Substitutions in a minibinder against a DUF4364 family protein

The target was a protein of the DUF4364 family, or possibly one domain of it. Its binding site was largely helical, with nonpolar and aromatic side chains bordered by charged ones, and the starting design was a three-helix minibinder of 67 residues.

Target sequence: MFQSINELATNKLILLYLISKIKMPLSHAQITQFIMERAYMDYFSLQQYLTELIDANLIVSQQENHKTRYIIANKGITTLEYFINRIPENIRLEIDEYIKKNRQQLKKELEITAEYIPEKHSEYMVHCKVKENDITLMDLQLSVASKEQAKKICENWRRNAQNLYGSILSSLIQNPPDE

Starting design: MEELSEEERERRYEEAAFGYFLEKVFGPDALLRILNGDVSDEELRRRFREAKELAERFFEEERRRRQ

Predicted complex (target, then binder):
Amino acid sequence: MFQSINELATNKLILLYLISKIKMPLSHAQITQFIMERAYMDYFSLQQYLTELIDANLIVSQQENHKTRYIIANKGITTLEYFINRIPENIRLEIDEYIKKNRQQLKKELEITAEYIPEKHSEYMVHCKVKENDITLMDLQLSVASKEQAKKICENWRRNAQNLYGSILSSLIQNPPDE
Amino acid sequence: MEELSEEERERRYEEAAFGYFLEKVFGPDALLRILNGDVSDEELRRRFREAKELAERFFEEERRRRQ
């Protein structure tokens, strides 16, 4: 009964920070491995806190191929922005280093393609695709009126597909901000 | 090597000031209420805006006094 209220809040903020630093859905297994290896909290507390963060609309969970993944919600971003100083600096640095080291791994696991083809009357069909381990995560087909727009979309996709995928997915799952 | 820059000291000061005004606007259990889902999205946005406005006024007055 002597678990500190500050400790509970800090642990939830640690999870929120971890989930926020990768601009892609983060798997339950990845979160669990990171937290347990560093002993930030015990396994049962981790499960409870993730459920509570979902119930408070601070993160969103999704099922993909029978695996649970998490992404931070707008309310979670705002909360973290104002309370980030409550997370011990050493823990923030450990998370930042983990993300830095694993960012290249995530890029290697993704197959990113973007191309455009002419269509009728000066229109262009843009195909943007991202795959992870032979599973298509997103396949966008867009009709645009100019070659310059088609080129820009392809360039931005190739440079930033991971972030774009995360942002699009988050927007489609979350309620509109005005609600 | 680990000496804090003036920019880093200023950032930490600003972060602490935001935290102070958030607790003033929300009350002493602000973070816990938010993390437990006891605050609606509308209330959260309103309270954060209020705290931001208070902090901005505080920093404006701080700058004026330093002149």

At the start, the binder's first helix lay against target Tyr82 and Phe83 and formed salt bridges with Arg86 and Glu89. Its second helix covered target Ile5, Ala9, Lys12, Leu13, Thr79 and Phe83, while its third ran past Lys75, Thr78 and Tyr82. All structures and binding outcomes here were computed, with no experimental measurement behind them. Each mutant was made from, and compared with, the best design up to that point, called the working design.

Mutant 1. F18K replaced a phenylalanine in the binder's first helix that packed against target Tyr82. The sequence containing F18K was predicted to bind much more tightly and became the working design. Lys18 still lay against Tyr82, and binder Gly19 and Phe48 gained backbone hydrogen bonds to that tyrosine, although binder Ile34 lost touch with target Phe83. Lysine may have suited the spot because its hydrocarbon stem can cover a ring while its charged tip approaches nearby target Glu81.

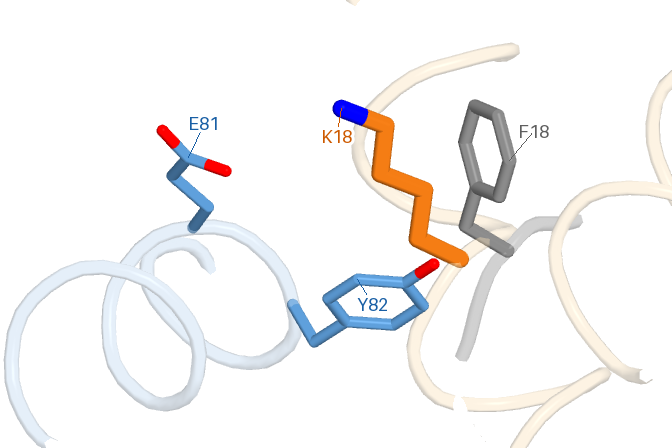
F18K beside target Glu81 and Tyr82, with the old side chain gray, the new one orange and target residues blue. Each close-up shows one of several predicted models, with close polar atoms joined by dashes; the discussion ignores those that don't recur across predictions.

Mutant 2. L31F/N36V changed the second helix, where Leu31 packed against target Ala9, Leu13 and Phe83, and Asn36 hydrogen-bonded to target Lys12. The binder with both substitutions was expected to bind far less avidly than the working design. The complex could not be modelled reliably. Phenylalanine may have crowded the leucine's niche, and valine cannot make the side-chain hydrogen bond, but the two effects were not separated.

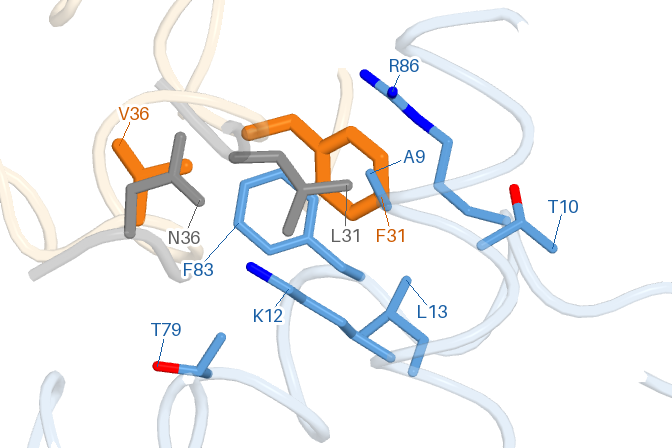
L31F/N36V with target residues including Ala9, Lys12, Leu13 and Phe83.

Mutant 3. A30W put a large aromatic side chain in the second helix, where alanine only grazed target Phe83. This binder was a weaker predicted hit than the working design. Trp30 made equally little contact with Phe83, so its bulk added no useful packing. Binder Phe48 picked up target Thr79, and the contacts left the decline unexplained.

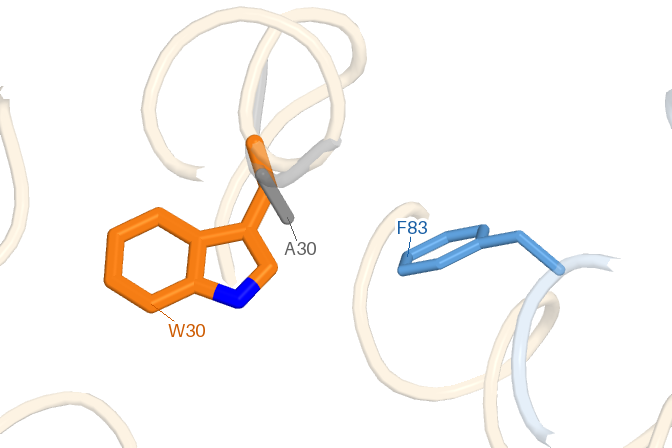
A30W near target Phe83.

Mutant 4. I34L moved the branch point of a second-helix side chain that rested on target Thr79. For this variant, predicted binding deteriorated sharply. Leu34 touched both Thr79 and Phe83, while binder Phe48 lost its backbone hydrogen bond to target Tyr82. The leucine's different shape may have shifted how the helices sat, despite the extra contact.

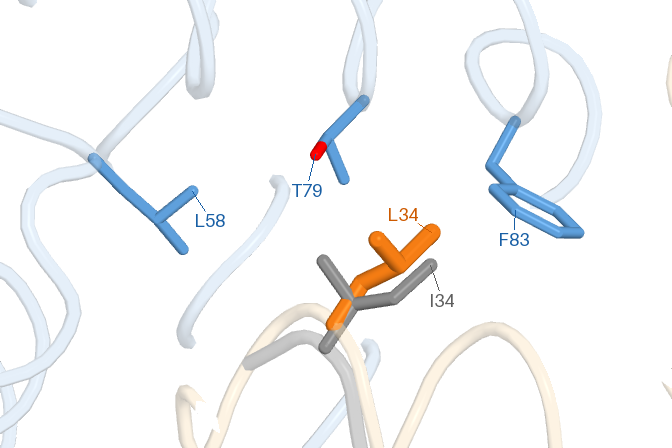
I34L with target Leu58, Thr79 and Phe83.

Mutant 5. G19D/L35V altered first-helix Gly19, whose backbone hydrogen-bonded to that of target Tyr82, and second-helix Leu35, which packed against target Ala9 and Lys12. Computed affinity fell far below that of the working design. Asp19 lost the hydrogen bond and only brushed target Arg86. Val35 kept both partners, adding target Leu58 and a backbone hydrogen bond to Lys12. Elsewhere, binder Glu15 bonded to target Asn85, and binder Ile34 and Phe48 reached Phe83. A charge so close to the target backbone may have outweighed these gains, though the shorter valine could also have been responsible.

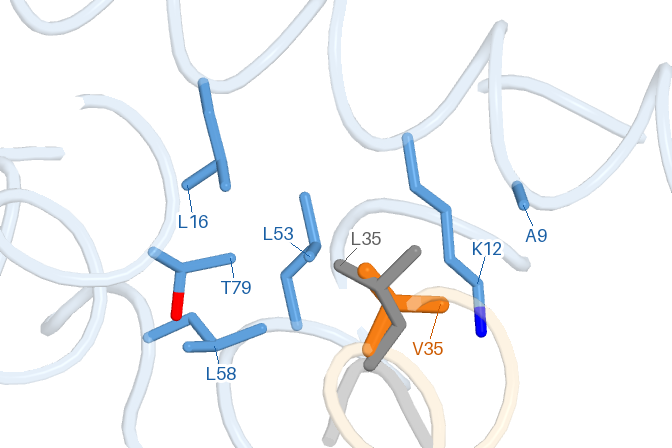
L35V among target residues including Ala9, Lys12 and Leu58.

Mutant 6. L31I/F48N changed Leu31, seated on target Ala9, Leu13 and Phe83, and third-helix Phe48, which packed against target Thr78 and Tyr82 and made a backbone hydrogen bond to the latter. The sequence containing this pair was predicted to bind much more loosely. No dependable binding arrangement emerged. Either a reshaped side chain at 31 or a polar amide at 48 could have disrupted the nonpolar packing.

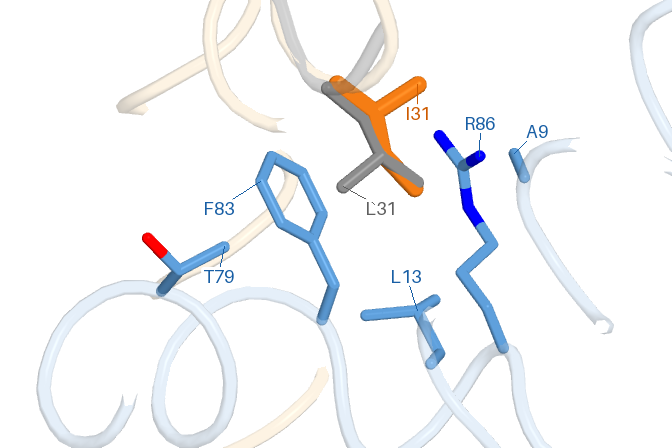
L31I with target residues including Ala9, Leu13 and Phe83.

Mutant 7. M1W/V39K replaced the binder's first residue, which had no lasting target contact, and loop residue Val39, which lightly touched target Lys75. The resulting binder was expected to bind less avidly than the working design. Neither new side chain engaged the target consistently. Repulsion between Lys39 and target Lys75 was plausible, but an effect of the tryptophan could not be excluded.

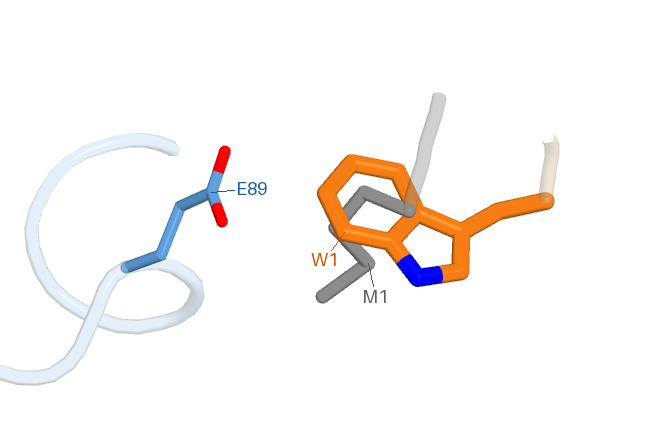
M1W and target Glu89, with the old binder overlaid on the new pose.

Mutant 8. K18M removed the charge from the first-helix side chain lying against target Tyr82 while keeping a long, flexible stem. It gave a weaker predicted hit than the working design. Met18 still packed on Tyr82, but binder Gly19 lost its hydrogen bond to that residue and binder Leu22 its packing there. A flexible stem alone was apparently not enough, which pointed to a role for the lysine's charge.

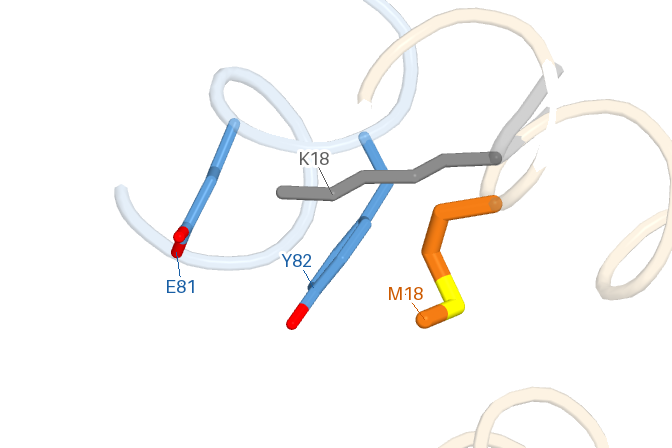
K18M beside target Glu81 and Tyr82.

Mutant 9. F48V shrank the third-helix residue that packed against target Thr78 and Tyr82 and hydrogen-bonded to Tyr82 through the backbone. Predicted binding improved, and F48V was carried forward. Val48 kept only the packing on Tyr82, while binder Leu44 took up the contact with Thr78. A smaller nonpolar side chain may have let this helix settle more comfortably, and the lost hydrogen bond proved dispensable.

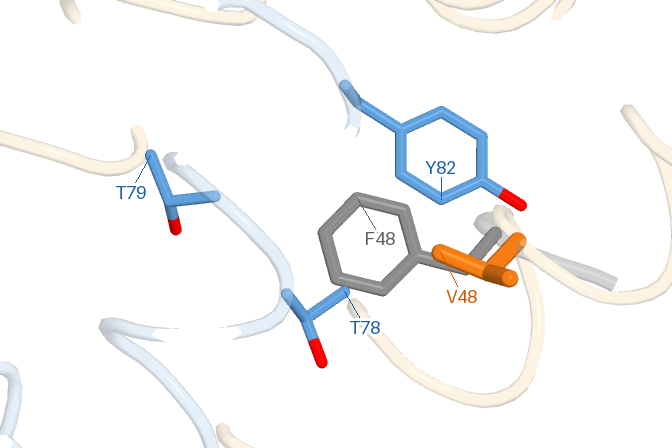
F48V with target Thr78, Thr79 and Tyr82.

Mutant 10. N36L put a nonpolar side chain in place of the second-helix asparagine that hydrogen-bonded to target Lys12. Modelled affinity was neither appreciably raised nor lowered, so Asn36 stayed. Leu36 made only glancing contact with target Lys12 and Ala56. The hydrogen bond therefore seemed to matter little, casting more suspicion on L31F in mutant 2, although valine at 36 was never tested alone.

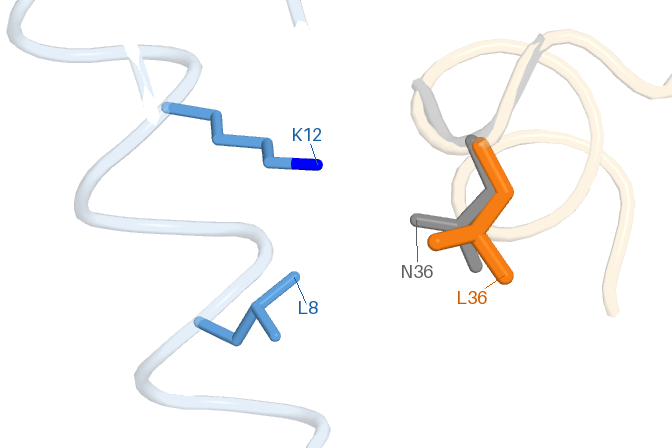
N36L near target Leu8 and Lys12.

Mutant 11. K18N shortened and neutralized Lys18, which in the working design now formed a salt bridge with target Glu81 besides packing on Tyr82. The sequence containing K18N was predicted to bind more loosely. Asn18 kept the tyrosine contact but lost the salt bridge, and new packing between binder Glu15 and target Ile84 did not compensate. Phenylalanine, methionine and asparagine had all touched Tyr82, so lysine's advantage probably lay in its charge and reach.

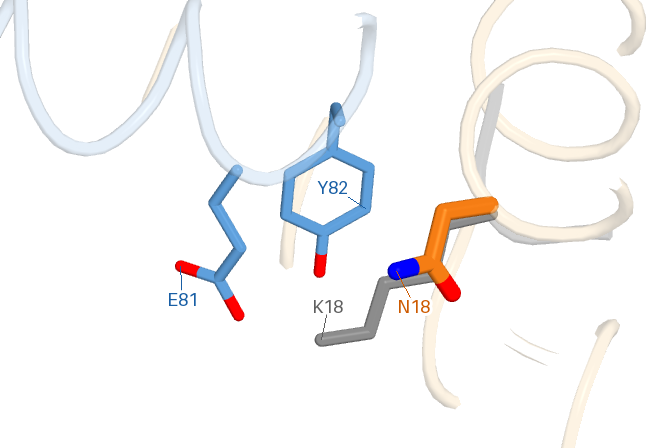
K18N beside target Glu81 and Tyr82.

Mutant 12. L22M replaced the first-helix leucine that packed against target Tyr82 and Phe83. The binder with L22M was expected to bind more avidly, and it became the working design. Met22 held both rings, and its unbranched chain may have fitted them more easily. Further along the helix, binder Arg11 gained a salt bridge with target Glu89, though Arg11 also neared target Arg92 and binder Glu8 neared Glu89, both pairings of like charges.

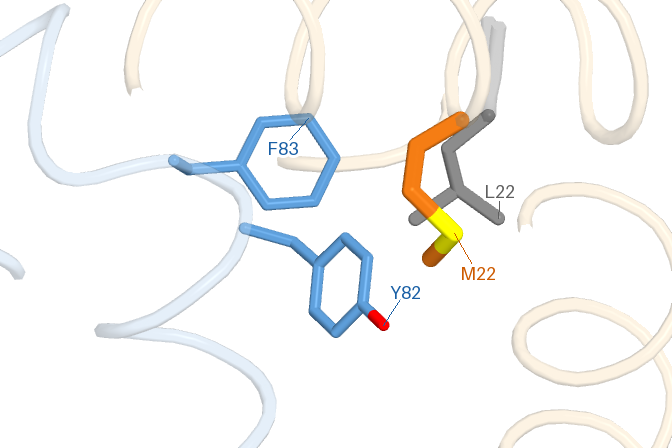
L22M against target Tyr82 and Phe83.

Mutant 13. E42Y removed a third-helix glutamate that lay against target Asp178, another negative residue. The result was a predicted hit comparable to the working design and was not kept. Tyr42 found no steady partner on the target. Any relief from repulsion may have been offset by lost packing, or this loop contact may have counted for little.

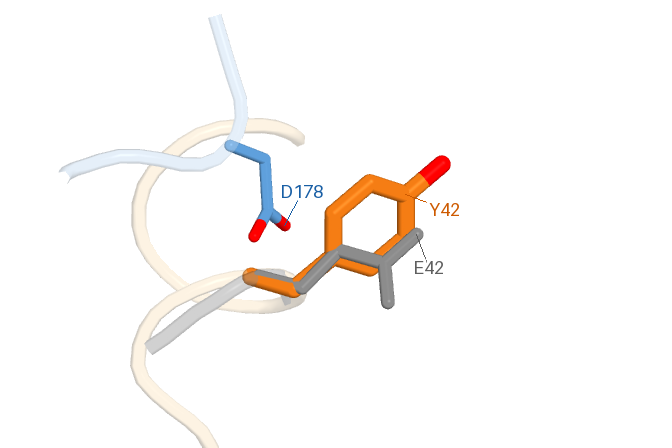
E42Y near target Asp178.

Mutant 14. L44F enlarged the third-helix residue that packed against target Lys75 and Thr78. For this variant, predicted binding deteriorated. Phe44 kept both contacts and binder Val48 gained Thr78, but binder Arg12 lost its packing and salt bridge with target Glu89, from which binder Glu15 also withdrew. The ring may have tilted the binder enough to loosen its first helix.

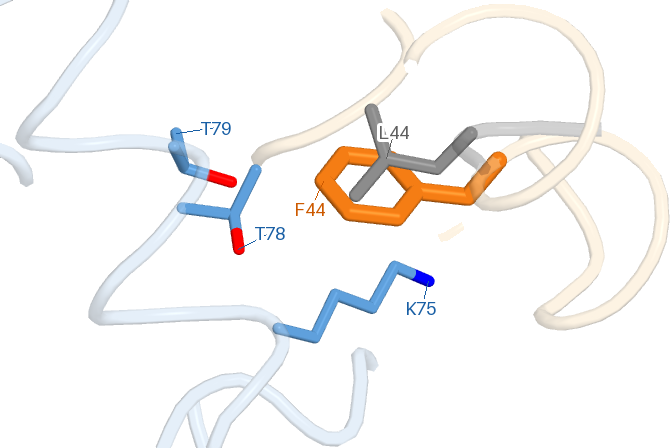
L44F with target Lys75, Thr78 and Thr79.

Mutant 15. G19S/F26M changed two first-helix residues: Gly19, joined backbone to backbone with target Tyr82, and Phe26, which had no regular target contact. Computed affinity rose above that of the working design, and both substitutions were carried forward. Ser19 preserved the backbone bond, packed against target Phe83 and hydrogen-bonded to target Asn85, while binder Leu31 lost contact with target Arg86. Met26 stayed clear of the target. A small, neutral hydroxyl plausibly suited this close approach better than the aspartate of mutant 5, but neither substitution was tested alone.

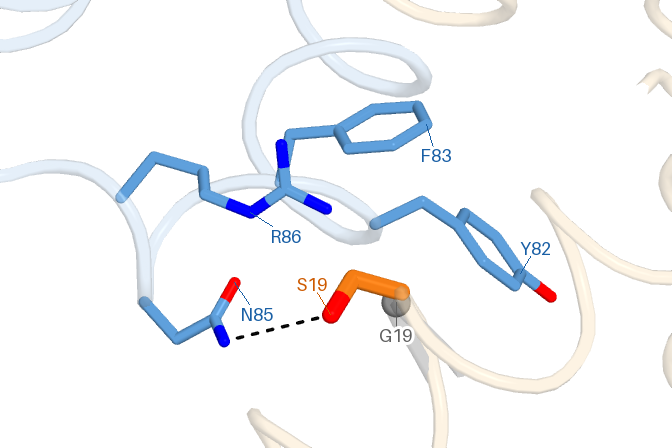
G19S with target Tyr82, Phe83, Asn85 and Arg86.

Mutant 16. E15K/D41S replaced two acidic residues. First-helix Glu15 packed on target Ile84 and formed a salt bridge with Arg92, close to the like-charged Glu89, while third-helix Asp41 packed and paired with target Lys75. The sequence containing both substitutions was predicted to bind more loosely. Lys15 had no sustained contact, Ser41 only skimmed Lys75, and binder Arg11 lost its bridge to Glu89. The loss of three salt bridges probably outweighed the relief of several like-charge pairings, though each substitution's share was unknown.

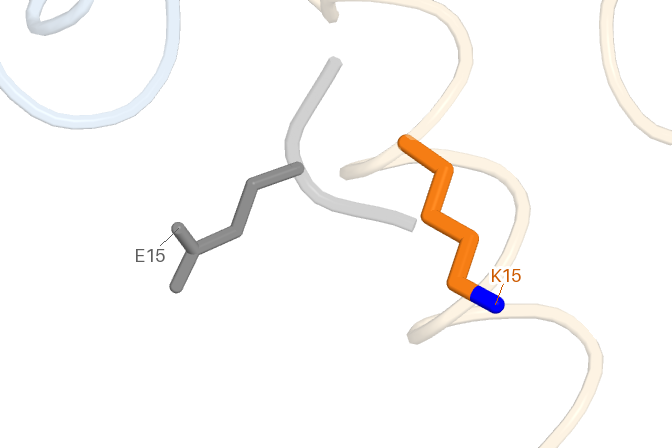
E15K, with the old binder overlaid on the new pose and no target residue close enough to draw.

Mutant 17. F59L trimmed a third-helix residue that made no consistent contact with the target. The binder with F59L was expected to bind about as avidly as the working design, which was retained. Leu59 also stayed off the target, and binder Val48 gained a contact with target Thr78. The position was probably too remote from the site to matter much.

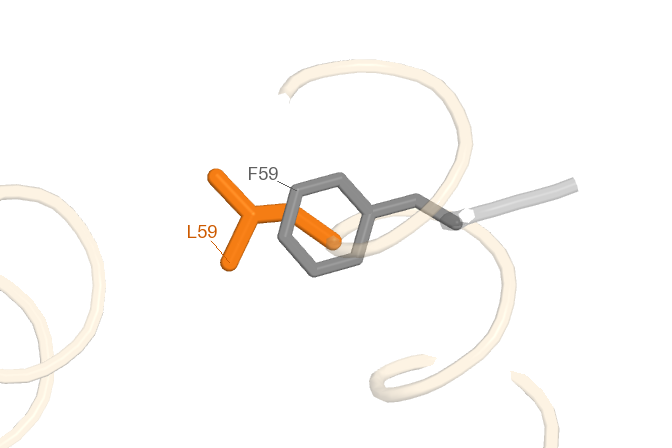
F59L, with the old binder overlaid on the new pose and no target residue close enough to draw.

The best design overall was mutant 15, which carried F18K/G19S/L22M/F26M/F48V. It was predicted to bind far more strongly than the starting design, and its interface was modelled with confidence.

Final design: MEELSEEERERRYEEAAKSYFMEKVMGPDALLRILNGDVSDEELRRRVREAKELAERFFEEERRRRQ

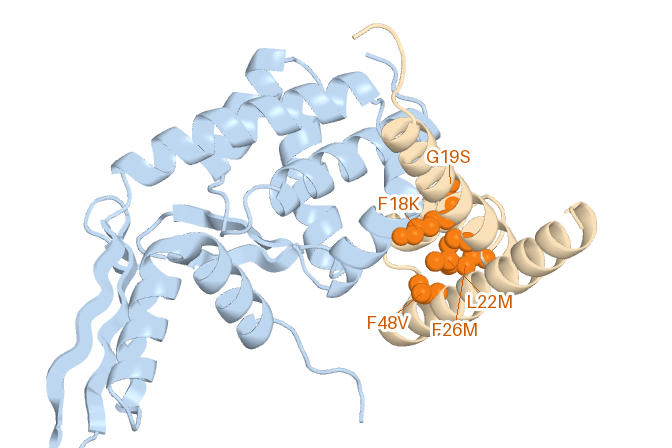
The whole final complex, with the target pale blue, the binder pale orange and side chains that differ from the start as orange spheres.

The predictions favored a binder built around target Tyr82 and Phe83. At binder position 18 they preferred lysine, which could both cover Tyr82 and pair with target Glu81. They also preferred a flexible methionine at 22 across both rings and a compact valine at 48 against Tyr82. Position 19 appeared to need a small, uncharged residue that kept the backbone hydrogen bond, with serine also reaching target Asn85.

On the other helices, the predictions favored keeping Ile34 on target Thr79 and Leu44 on Lys75 and Thr78. Leu31 and Leu35, over target Ala9 and its neighbors, also looked worth keeping, though they were changed only in double mutants. Around this core, the best model paired binder Arg11 and Arg12 with target Glu89, Glu15 with Arg92, Glu23 with Arg86, and Asp41 with Lys75.

The changes to avoid, by these predictions, were aromatic bulk at 30 or 44, leucine at 34, loss of the positive charge at 18, and removal of the acids at 15 and 41 together. Aspartate at 19, asparagine at 48 and lysine at 39 were suspect on the evidence of double mutants alone. Positions 36, 42 and 59 tolerated the single substitutions tried there without any clear predicted gain.